Side-chain replacements in an antibody Fv against a ParB/Sulfiredoxin domain-containing protein

The target is a ParB/Sulfiredoxin domain-containing protein from Alphaproteobacteria.

Target sequence: MQTLKIKRYRVPVIGLQKHVDPLKGRLWGCDAITEAEIRTAVAARQFETEAWDSASANLQGPSGRDFHIRRVAHFVESGLPNDKHSIQLDLQRQPDGSEIGVMNGNHRIAAAIVRGDAHVEALLYVWDRVDISRLLPGAVET

Starting Fv, numbered sequentially along each chain: VH: EVQLQQSGAELVKPGASVKLSCTASGFTITDYYIHWVKQRPEQGLEWIGRIDPEYGSTKYDPKFQGKATITADTSSNSAYLQLSSLTSEDTAVYYCSREDIPPGLAYWGQGTLVTVSA VL: DIQMTQSPSSLSASLGGKVTITCKASQDIRHFVAWYQHKPGKGPRLLIHYVLVLAPGIPSRFSGSGSGRDYSFSISNLEPEDIATYYCLQRYSGNTFGGGTKLEIK

Predicted complex (target, then binder):
Amino acid sequence: MQTLKIKRYRVPVIGLQKHVDPLKGRLWGCDAITEAEIRTAVAARQFETEAWDSASANLQGPSGRDFHIRRVAHFVESGLPNDKHSIQLDLQRQPDGSEIGVMNGNHRIAAAIVRGDAHVEALLYVWDRVDISRLLPGAVET
Amino acid sequence: EVQLQQSGAELVKPGASVKLSCTASGFTITDYYIHWVKQRPEQGLEWIGRIDPEYGSTKYDPKFQGKATITADTSSNSAYLQLSSLTSEDTAVYYCSREDIPPGLAYWGQGTLVTVSA
Amino acid sequence: DIQMTQSPSSLSASLGGKVTITCKASQDIRHFVAWYQHKPGKGPRLLIHYVLVLAPGIPSRFSGSGSGRDYSFSISNLEPEDIATYYCLQRYSGNTFGGGTKLEIK
Repeated sequence: MQTLKIKRYRVPVIGLQKHVDPLKGRLWGCDAITEAEIRTAVAARQFETEAWDSASANLQGPSGRDFHIRRVAHFVESGLPNDKHSIQLDLQRQPDGSEIGVMNGNHRIAAAIVRGDAHVEALLYVWDRVDISRLLPGAVET
Repeated sequence: EVQLQQSGAELVKPGASVKLSCTASGFTITDYYIHWVKQRPEQGLEWIGRIDPEYGSTKYDPKFQGKATITADTSSNSAYLQLSSLTSEDTAVYYCSREDIPPGLAYWGQGTLVTVSA
Repeated sequence: DIQMTQSPSSLSASLGGKVTITCKASQDIRHFVAWYQHKPGKGPRLLIHYVLVLAPGIPSRFSGSGSGRDYSFSISNLEPEDIATYYCLQRYSGNTFGGGTKLEIK
């Protein structure tokens, strides 16, 4: 019988970035987004406060790129809140071959990268026999 | 203790509108998403939509676009559901719920019965 | 729109027994499924989320499993307080409840 535990961790951004880098655009079906574009949106106060819904056709592919820039800019400006906007990571192999799935928090991870944060707080969904220290070296349960 | 207190039962005529309230205690509404769910006795539960009270942004199930309007008032720590152009199909119990991460929709109000009668 | 097809619509079982309820999604929902208990006059009660994770205070006789489009929920060692209607909920894209299963204990 498979088991799953949910635990809160502080996760090094550098380590997480090796598994998940939303700024490359692949997840969103768009061209890579640069830190400069995010910082320009912050300076122009172009923020998106509405949560992304992957089922929305107008947010998939190249046409959604500007939304994603503004959404990341929102979190760069506001910071990364813990409750309503918690990052959630599924520690199991994904269909694309990656070893960590982002259940929620792609824009917040992107924002942490742009901000240069050393760590993010995340809820880790830990399946039995998963080796957290191998996947995310330096992650500490909080 | 976390509580969601909903307004009292409504008896309304077809074609009218109604506005239901959901008042939070034990937490600040802007820290959470607030959801609304419709329950008809023979047809089960249906998700209507949700609001982020911090920014006022909403999302709706397509079946409720144009029917339902969700708002919040941070000064009263309350969320609201307005139903327009009422028909007999709108007769139901309406619940509000707070979304926690985790585990989801874990805290619920007591429900408000809306009866649409000619 | 993601549809959730829940089976069966009603069940009758004996105290101490076990029941299993299923939900099938119209597309892969990537483990984003929860299970609720609903009794008349009360708000729904969250039992299980993310396929198999028990909500706080829920006893281990409640369980869930599944992947992709196919998900199951079981109650073992049935007790009289388990008389209720049970719903699955998908949360992958929007929120869609299954049609519900009315459980009676004979």

All structures are computed, and every judgment of binding rests on a prediction rather than a measurement.

1. With the starting Fv as the template, VH Tyr33Gln + VL Ser93Tyr is predicted to weaken binding greatly. VH Tyr33 lies against target Lys84, which glutamine hardly reaches, and VH Tyr55 also leaves target Thr49 and His74. The new VL tyrosine meets target Ala55, apparently too little to compensate.

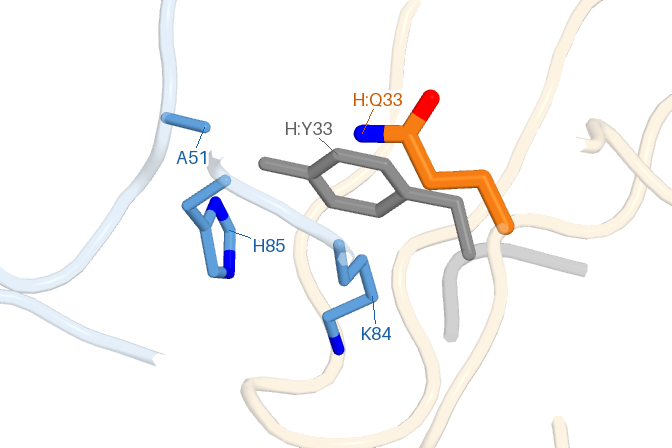
VH Tyr33Gln near target Ala51, Lys84 and His85, with the old side chain gray, the new one orange and target residues blue. In every panel, a dashed line is a polar contact in that particular model; the discussion ignores those that don't recur across predictions.

2. Predicted affinity falls sharply with VH Tyr32Glu + VH Gly104Arg. Position 32 only grazes target Lys84 and position 104 has no stable contact, before or after. The Fv nevertheless shifts, taking VH Tyr55 off target Thr49 and His74 and VH Pro102 off target Ile6, so the harm may be indirect.

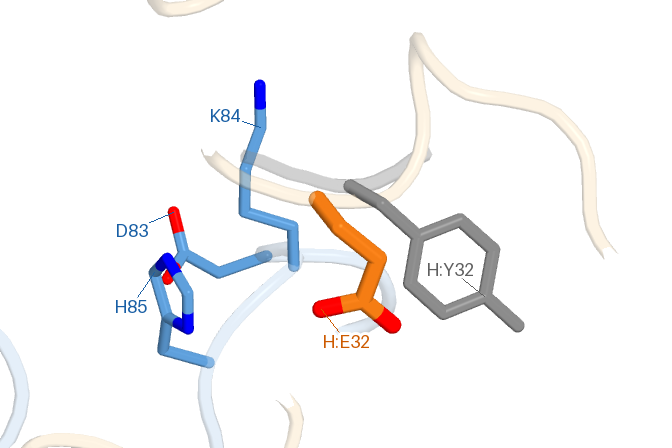
VH Tyr32Glu beside target Asp83, Lys84 and His85.

3. VH Pro102Ser + VL Arg30Met + VL Val53Tyr is predicted to be severely damaging. In the template, the proline and valine cover a hydrophobic patch of target Leu4, Ile6 and Leu123, while the arginine hydrogen-bonds to target Gln94. The variant cannot be placed reliably on the target, so its contacts are unknown.

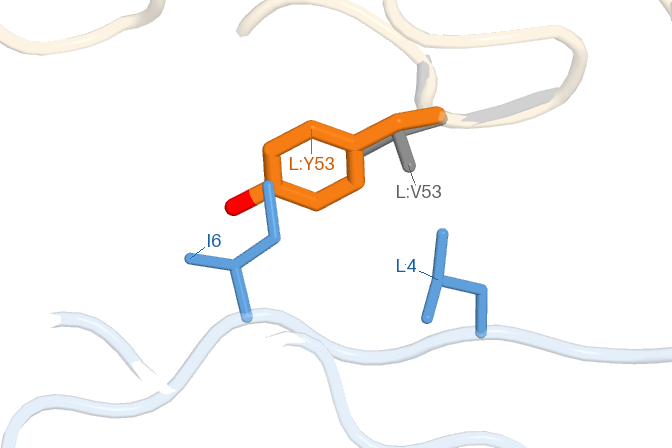
VL Val53Tyr, overlaid on the template's pose, with target Leu4 and Ile6.

4. The variant VH Tyr33Val + VL Phe32Leu + VL Ser93Arg is inferior by the score. The two aromatic rings rest on target Lys84 and Met103, respectively, whereas their smaller successors merely brush them. The arginine adds only a faint touch on target Ser54. Lost packing is a plausible cause.

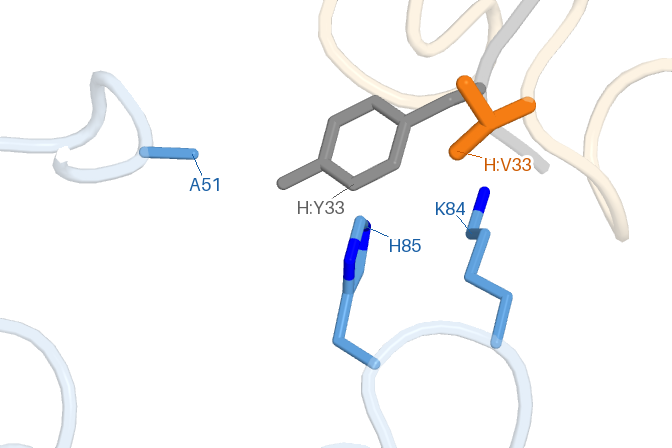
VH Tyr33Val with target Ala51, Lys84 and His85.

5. With VH Ile101Val + VL His31Tyr + VL Phe32Trp, the modelled interaction gets stronger. The valine keeps contact with target Gln88, and the tryptophan with target Met103. VL position 31 trades a hydrogen bond to target Gln92 for packing against target Trp127. That may outweigh a lost hydrogen bond between VL Tyr50 and target Asp90, although no replacement is tested alone. This variant becomes the template.

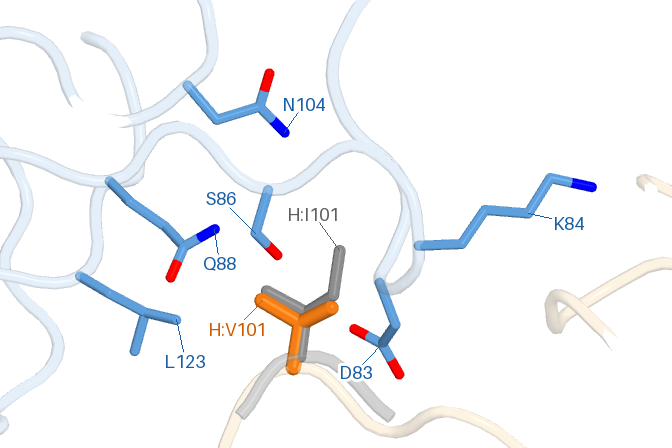
VH Ile101Val amid target residues including Lys84, Gln88 and Leu123.

6. VH Asp31Thr + VH Tyr32Gln + VL Leu52Lys is far inferior by the score. Both VH positions remain marginal to the interface. VL Leu52 sits against target Leu4, but lysine only skims target Gln2 and Trp127; a charged side chain probably suits this nonpolar surface poorly.

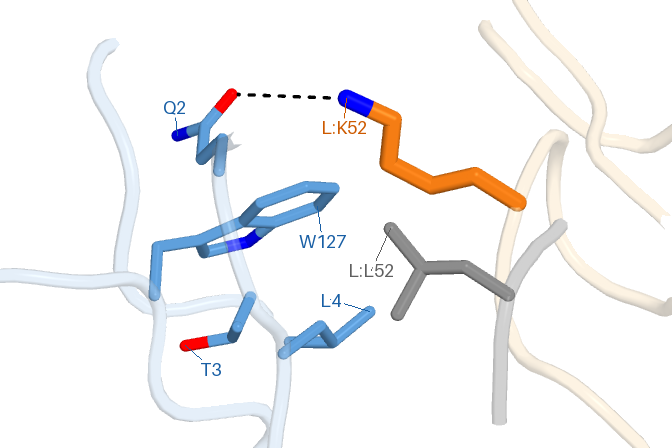
VL Leu52Lys near target Gln2, Leu4 and Trp127.

7. Predicted affinity falls with VH Tyr32Leu + VH Arg50Lys + VH Ser57Tyr. The leucine gains contact with target Asp83, and the tyrosine with target Thr49 and Glu50. The lysine keeps a salt bridge to target Asp53 but drops a hydrogen bond to target Ser54. Elsewhere, VH Tyr55 leaves target His74 and VH Val101 leaves target Gln88, losses that may exceed the gains.

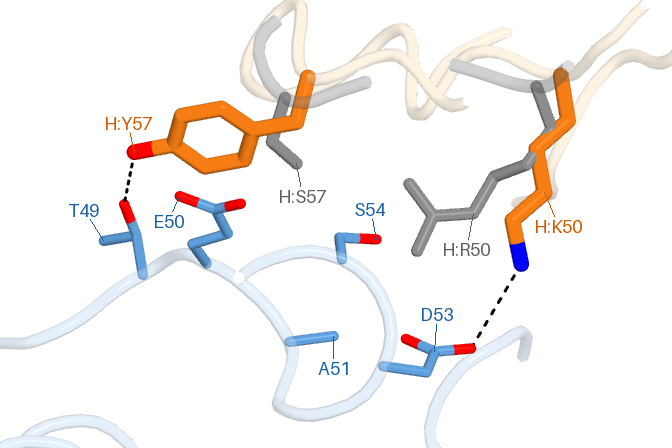
VH Ser57Tyr and VH Arg50Lys with target Thr49, Glu50, Asp53 and Ser54.

8. VH Tyr55Thr + VH Lys59His + VL Arg30Glu is predicted to weaken binding greatly, and no dependable complex emerges. The replacements remove a ring from target Thr49 and His74, along with the positive partners of target Asp53 and Asp90. Glutamate near the latter aspartate could add repulsion.

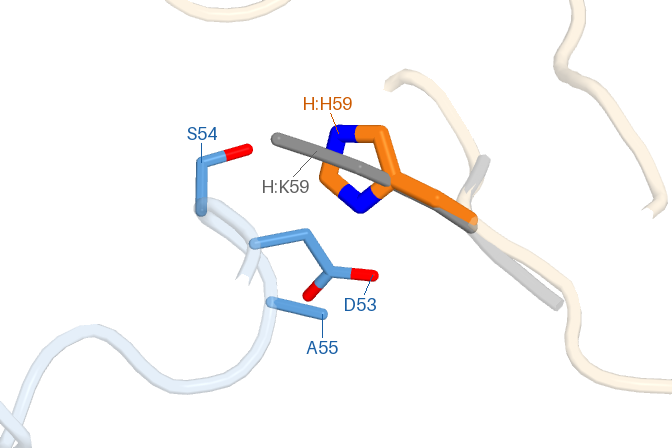
VH Lys59His beside target Asp53, Ser54 and Ala55.

9. VL Val33Leu + VL Val53Leu is predicted to be tolerated, leaving binding essentially unchanged. VL position 33 makes no lasting target contact, and leucine at 53 covers target Leu4 and Ile6 as valine does. VL Leu52 gains contact with target Trp127, without evident benefit. The template is retained.

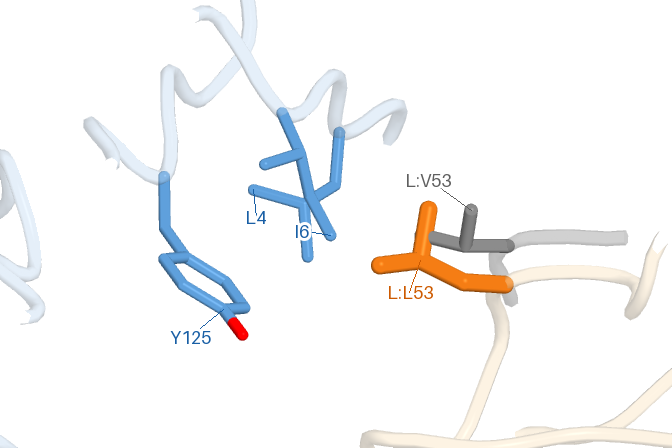
VL Val53Leu with target Leu4, Ile6 and Tyr125.

10. With VH Tyr55Phe + VH Pro102Tyr + VL His49Asp, the modelled interaction gets much weaker. Phenylalanine preserves the contacts with target Thr49 and His74. Tyrosine at VH 102 keeps target Ile6 but cedes target Leu123 to VH Val101, and the framework aspartate loses histidine's light touch on Ile6. Losing proline's rigidity or placing a charge near the hydrophobic patch might be responsible.

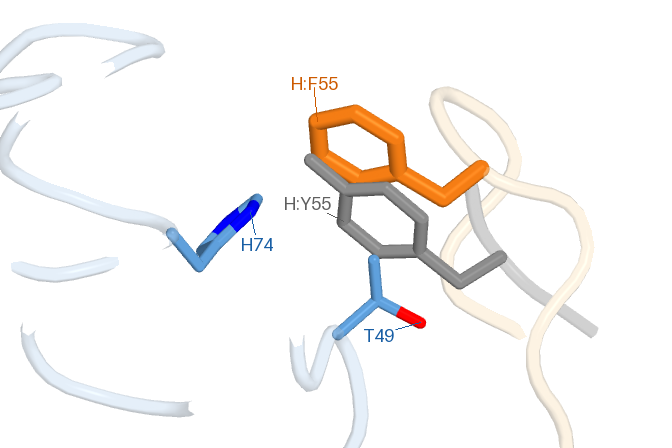
VH Tyr55Phe with target Thr49 and His74.

11. VH Arg50Lys + VL Val53Leu is predicted to be advantageous. Lysine gives up arginine's bonds to target Asp53 and Ser54, while leucine stays on target Leu4 and Ile6. Meanwhile, VH Tyr33 gains target His85, and VH Ser57 settles against target Thr49, hydrogen-bonding to its backbone. Perhaps the VH loops seat better. Each replacement has appeared in another combination without a gain, so context seems to matter. Both enter the template.

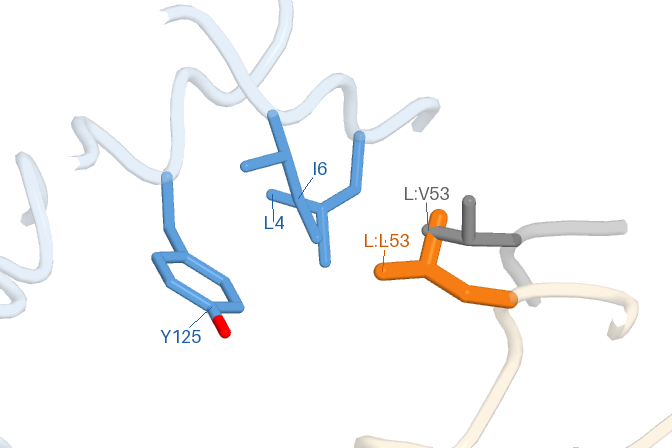
VL Val53Leu beside target Leu4, Ile6 and Tyr125.

12. Predicted affinity rises with VL Tyr31Leu + VL Trp32Phe. The smaller side chains still meet target Trp127 and Met103, respectively. New packing joins VL Tyr50 to target Asp90, VL Leu53 to target Tyr125, and VH Lys59 to target Glu50, suggesting that less bulk permits a closer fit. This variant, with the original VL Phe32 restored, is the new template.

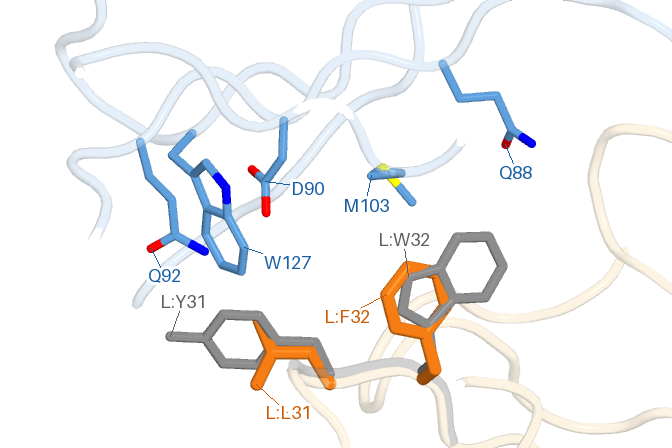
VL Tyr31Leu and VL Trp32Phe near target Asp90, Met103 and Trp127.

13. VH Val101Leu + VL Arg30Lys is predicted to weaken binding. Leucine leans on target Lys84 instead of Gln88, and lysine fails to keep arginine's hydrogen bond to target Gln94. Either change could explain the decline.

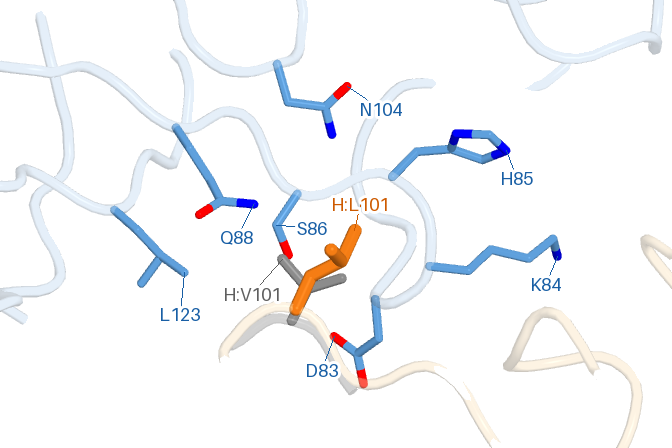
VH Val101Leu among target Lys84, Ser86, Gln88 and Leu123.

14. The pair VH Asp52Phe + VH Thr58Val is predicted to be highly damaging, leaving no trustworthy binding orientation. In the template, the threonine only grazes target Glu50, whereas the aspartate forms a salt bridge with target Lys84. Exchanging that charge for a bulky ring is the likelier cause.

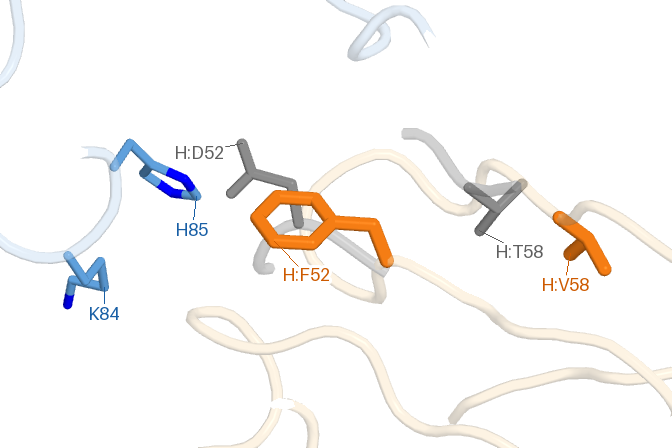
VH Asp52Phe and VH Thr58Val with target Lys84 and His85.

15. VH Lys50Arg + VL Arg30Lys is inferior by the score. Arginine at VH 50 only brushes target Ala51, as lysine does, without recovering its earlier salt bridge. The hydrogen bond to target Gln94 disappears again, as does one from VL Ser93 to the backbone of target Ala55. Together with variant 13, this suggests that VL position 30 needs arginine's reach and that positive charge alone is insufficient.

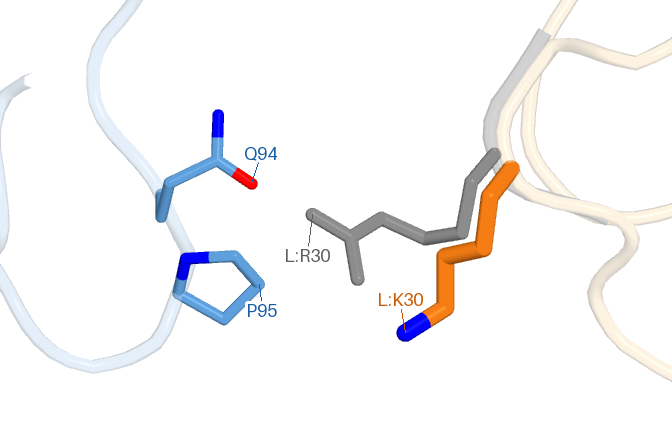
VL Arg30Lys near target Gln94 and Pro95.

16. With VH Tyr32Arg + VH Pro102Val + VL Leu31Gly, predicted affinity falls steeply. The arginine remains peripheral and the valine keeps target Ile6, but glycine has no side chain to lay against target Trp127. VH Ser57 also releases target Thr49. Despite some new contacts elsewhere, these losses and more flexible loops may account for the result.

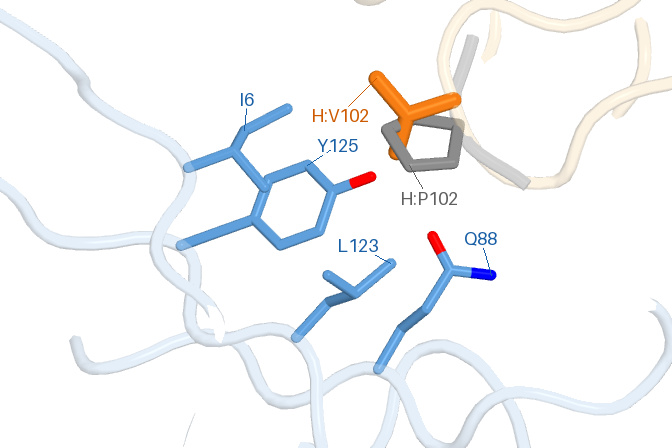
VH Pro102Val with target Ile6, Gln88, Leu123 and Tyr125.

17. VH Ser57Glu + VL Phe32Gly + VL Leu53Met makes the modelled interaction much weaker. Glutamate finds backbone hydrogen bonds but lies close to target Glu48 and Glu50, which probably repel it. Glycine abandons target Met103, and methionine keeps target Leu4 and Ile6 while losing Tyr125.

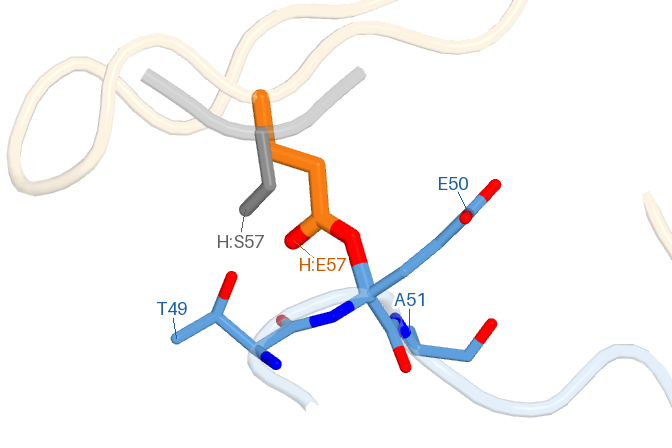
VH Ser57Glu beside target Thr49, Glu50 and Ala51.

The best design is variant 12, which differs from the start by VH Arg50Lys + VH Ile101Val + VL His31Leu + VL Val53Leu. It is far superior to the starting Fv by the score, and its interface is predicted with confidence.

Final sequence: VH: EVQLQQSGAELVKPGASVKLSCTASGFTITDYYIHWVKQRPEQGLEWIGKIDPEYGSTKYDPKFQGKATITADTSSNSAYLQLSSLTSEDTAVYYCSREDVPPGLAYWGQGTLVTVSA VL: DIQMTQSPSSLSASLGGKVTITCKASQDIRLFVAWYQHKPGKGPRLLIHYVLLLAPGIPSRFSGSGSGRDYSFSISNLEPEDIATYYCLQRYSGNTFGGGTKLEIK

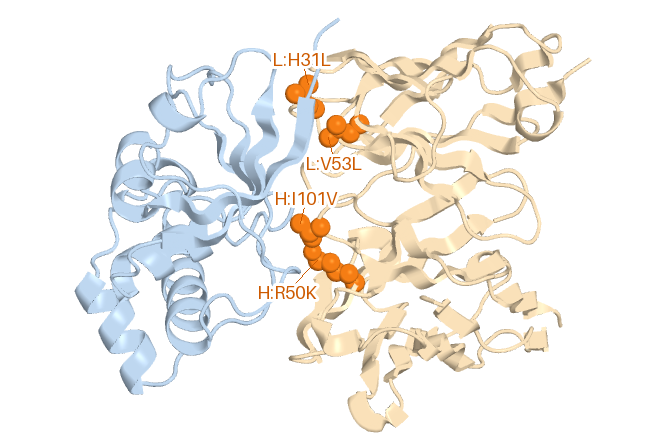
The final complex, with the target pale blue, the Fv pale orange and side chains that differ from the start as orange spheres.

The predictions favor a binder that covers the target's exposed strands with nonpolar side chains. VL Tyr50, Leu52 and Leu53 gather around target Leu4, VL Leu31 meets target Trp127, VL Phe32 meets target Met103, and VH Pro102 meets target Ile6. Beside this patch, they favor a compact valine at VH 101 against target Gln88 and an arginine at VL 30 reaching target Gln94.

The target's loops call for more polar partners. Target Lys84 is held by acidic VH Asp52 and Glu54, the ring of VH Tyr33 and the backbone of VH Thr30. Around target Thr49 and Glu50, the favored set is aromatic VH Tyr55, small polar VH Ser57 and positive VH Lys59.

Because the replacements come in groups, rules for single positions remain inferences. On that basis, the predictions disfavor removing the rings at VH 33 and VL 32, replacing VH Asp52 or Pro102, putting glycine or new charges on the hydrophobic patch, and bringing acidic side chains near the target's own.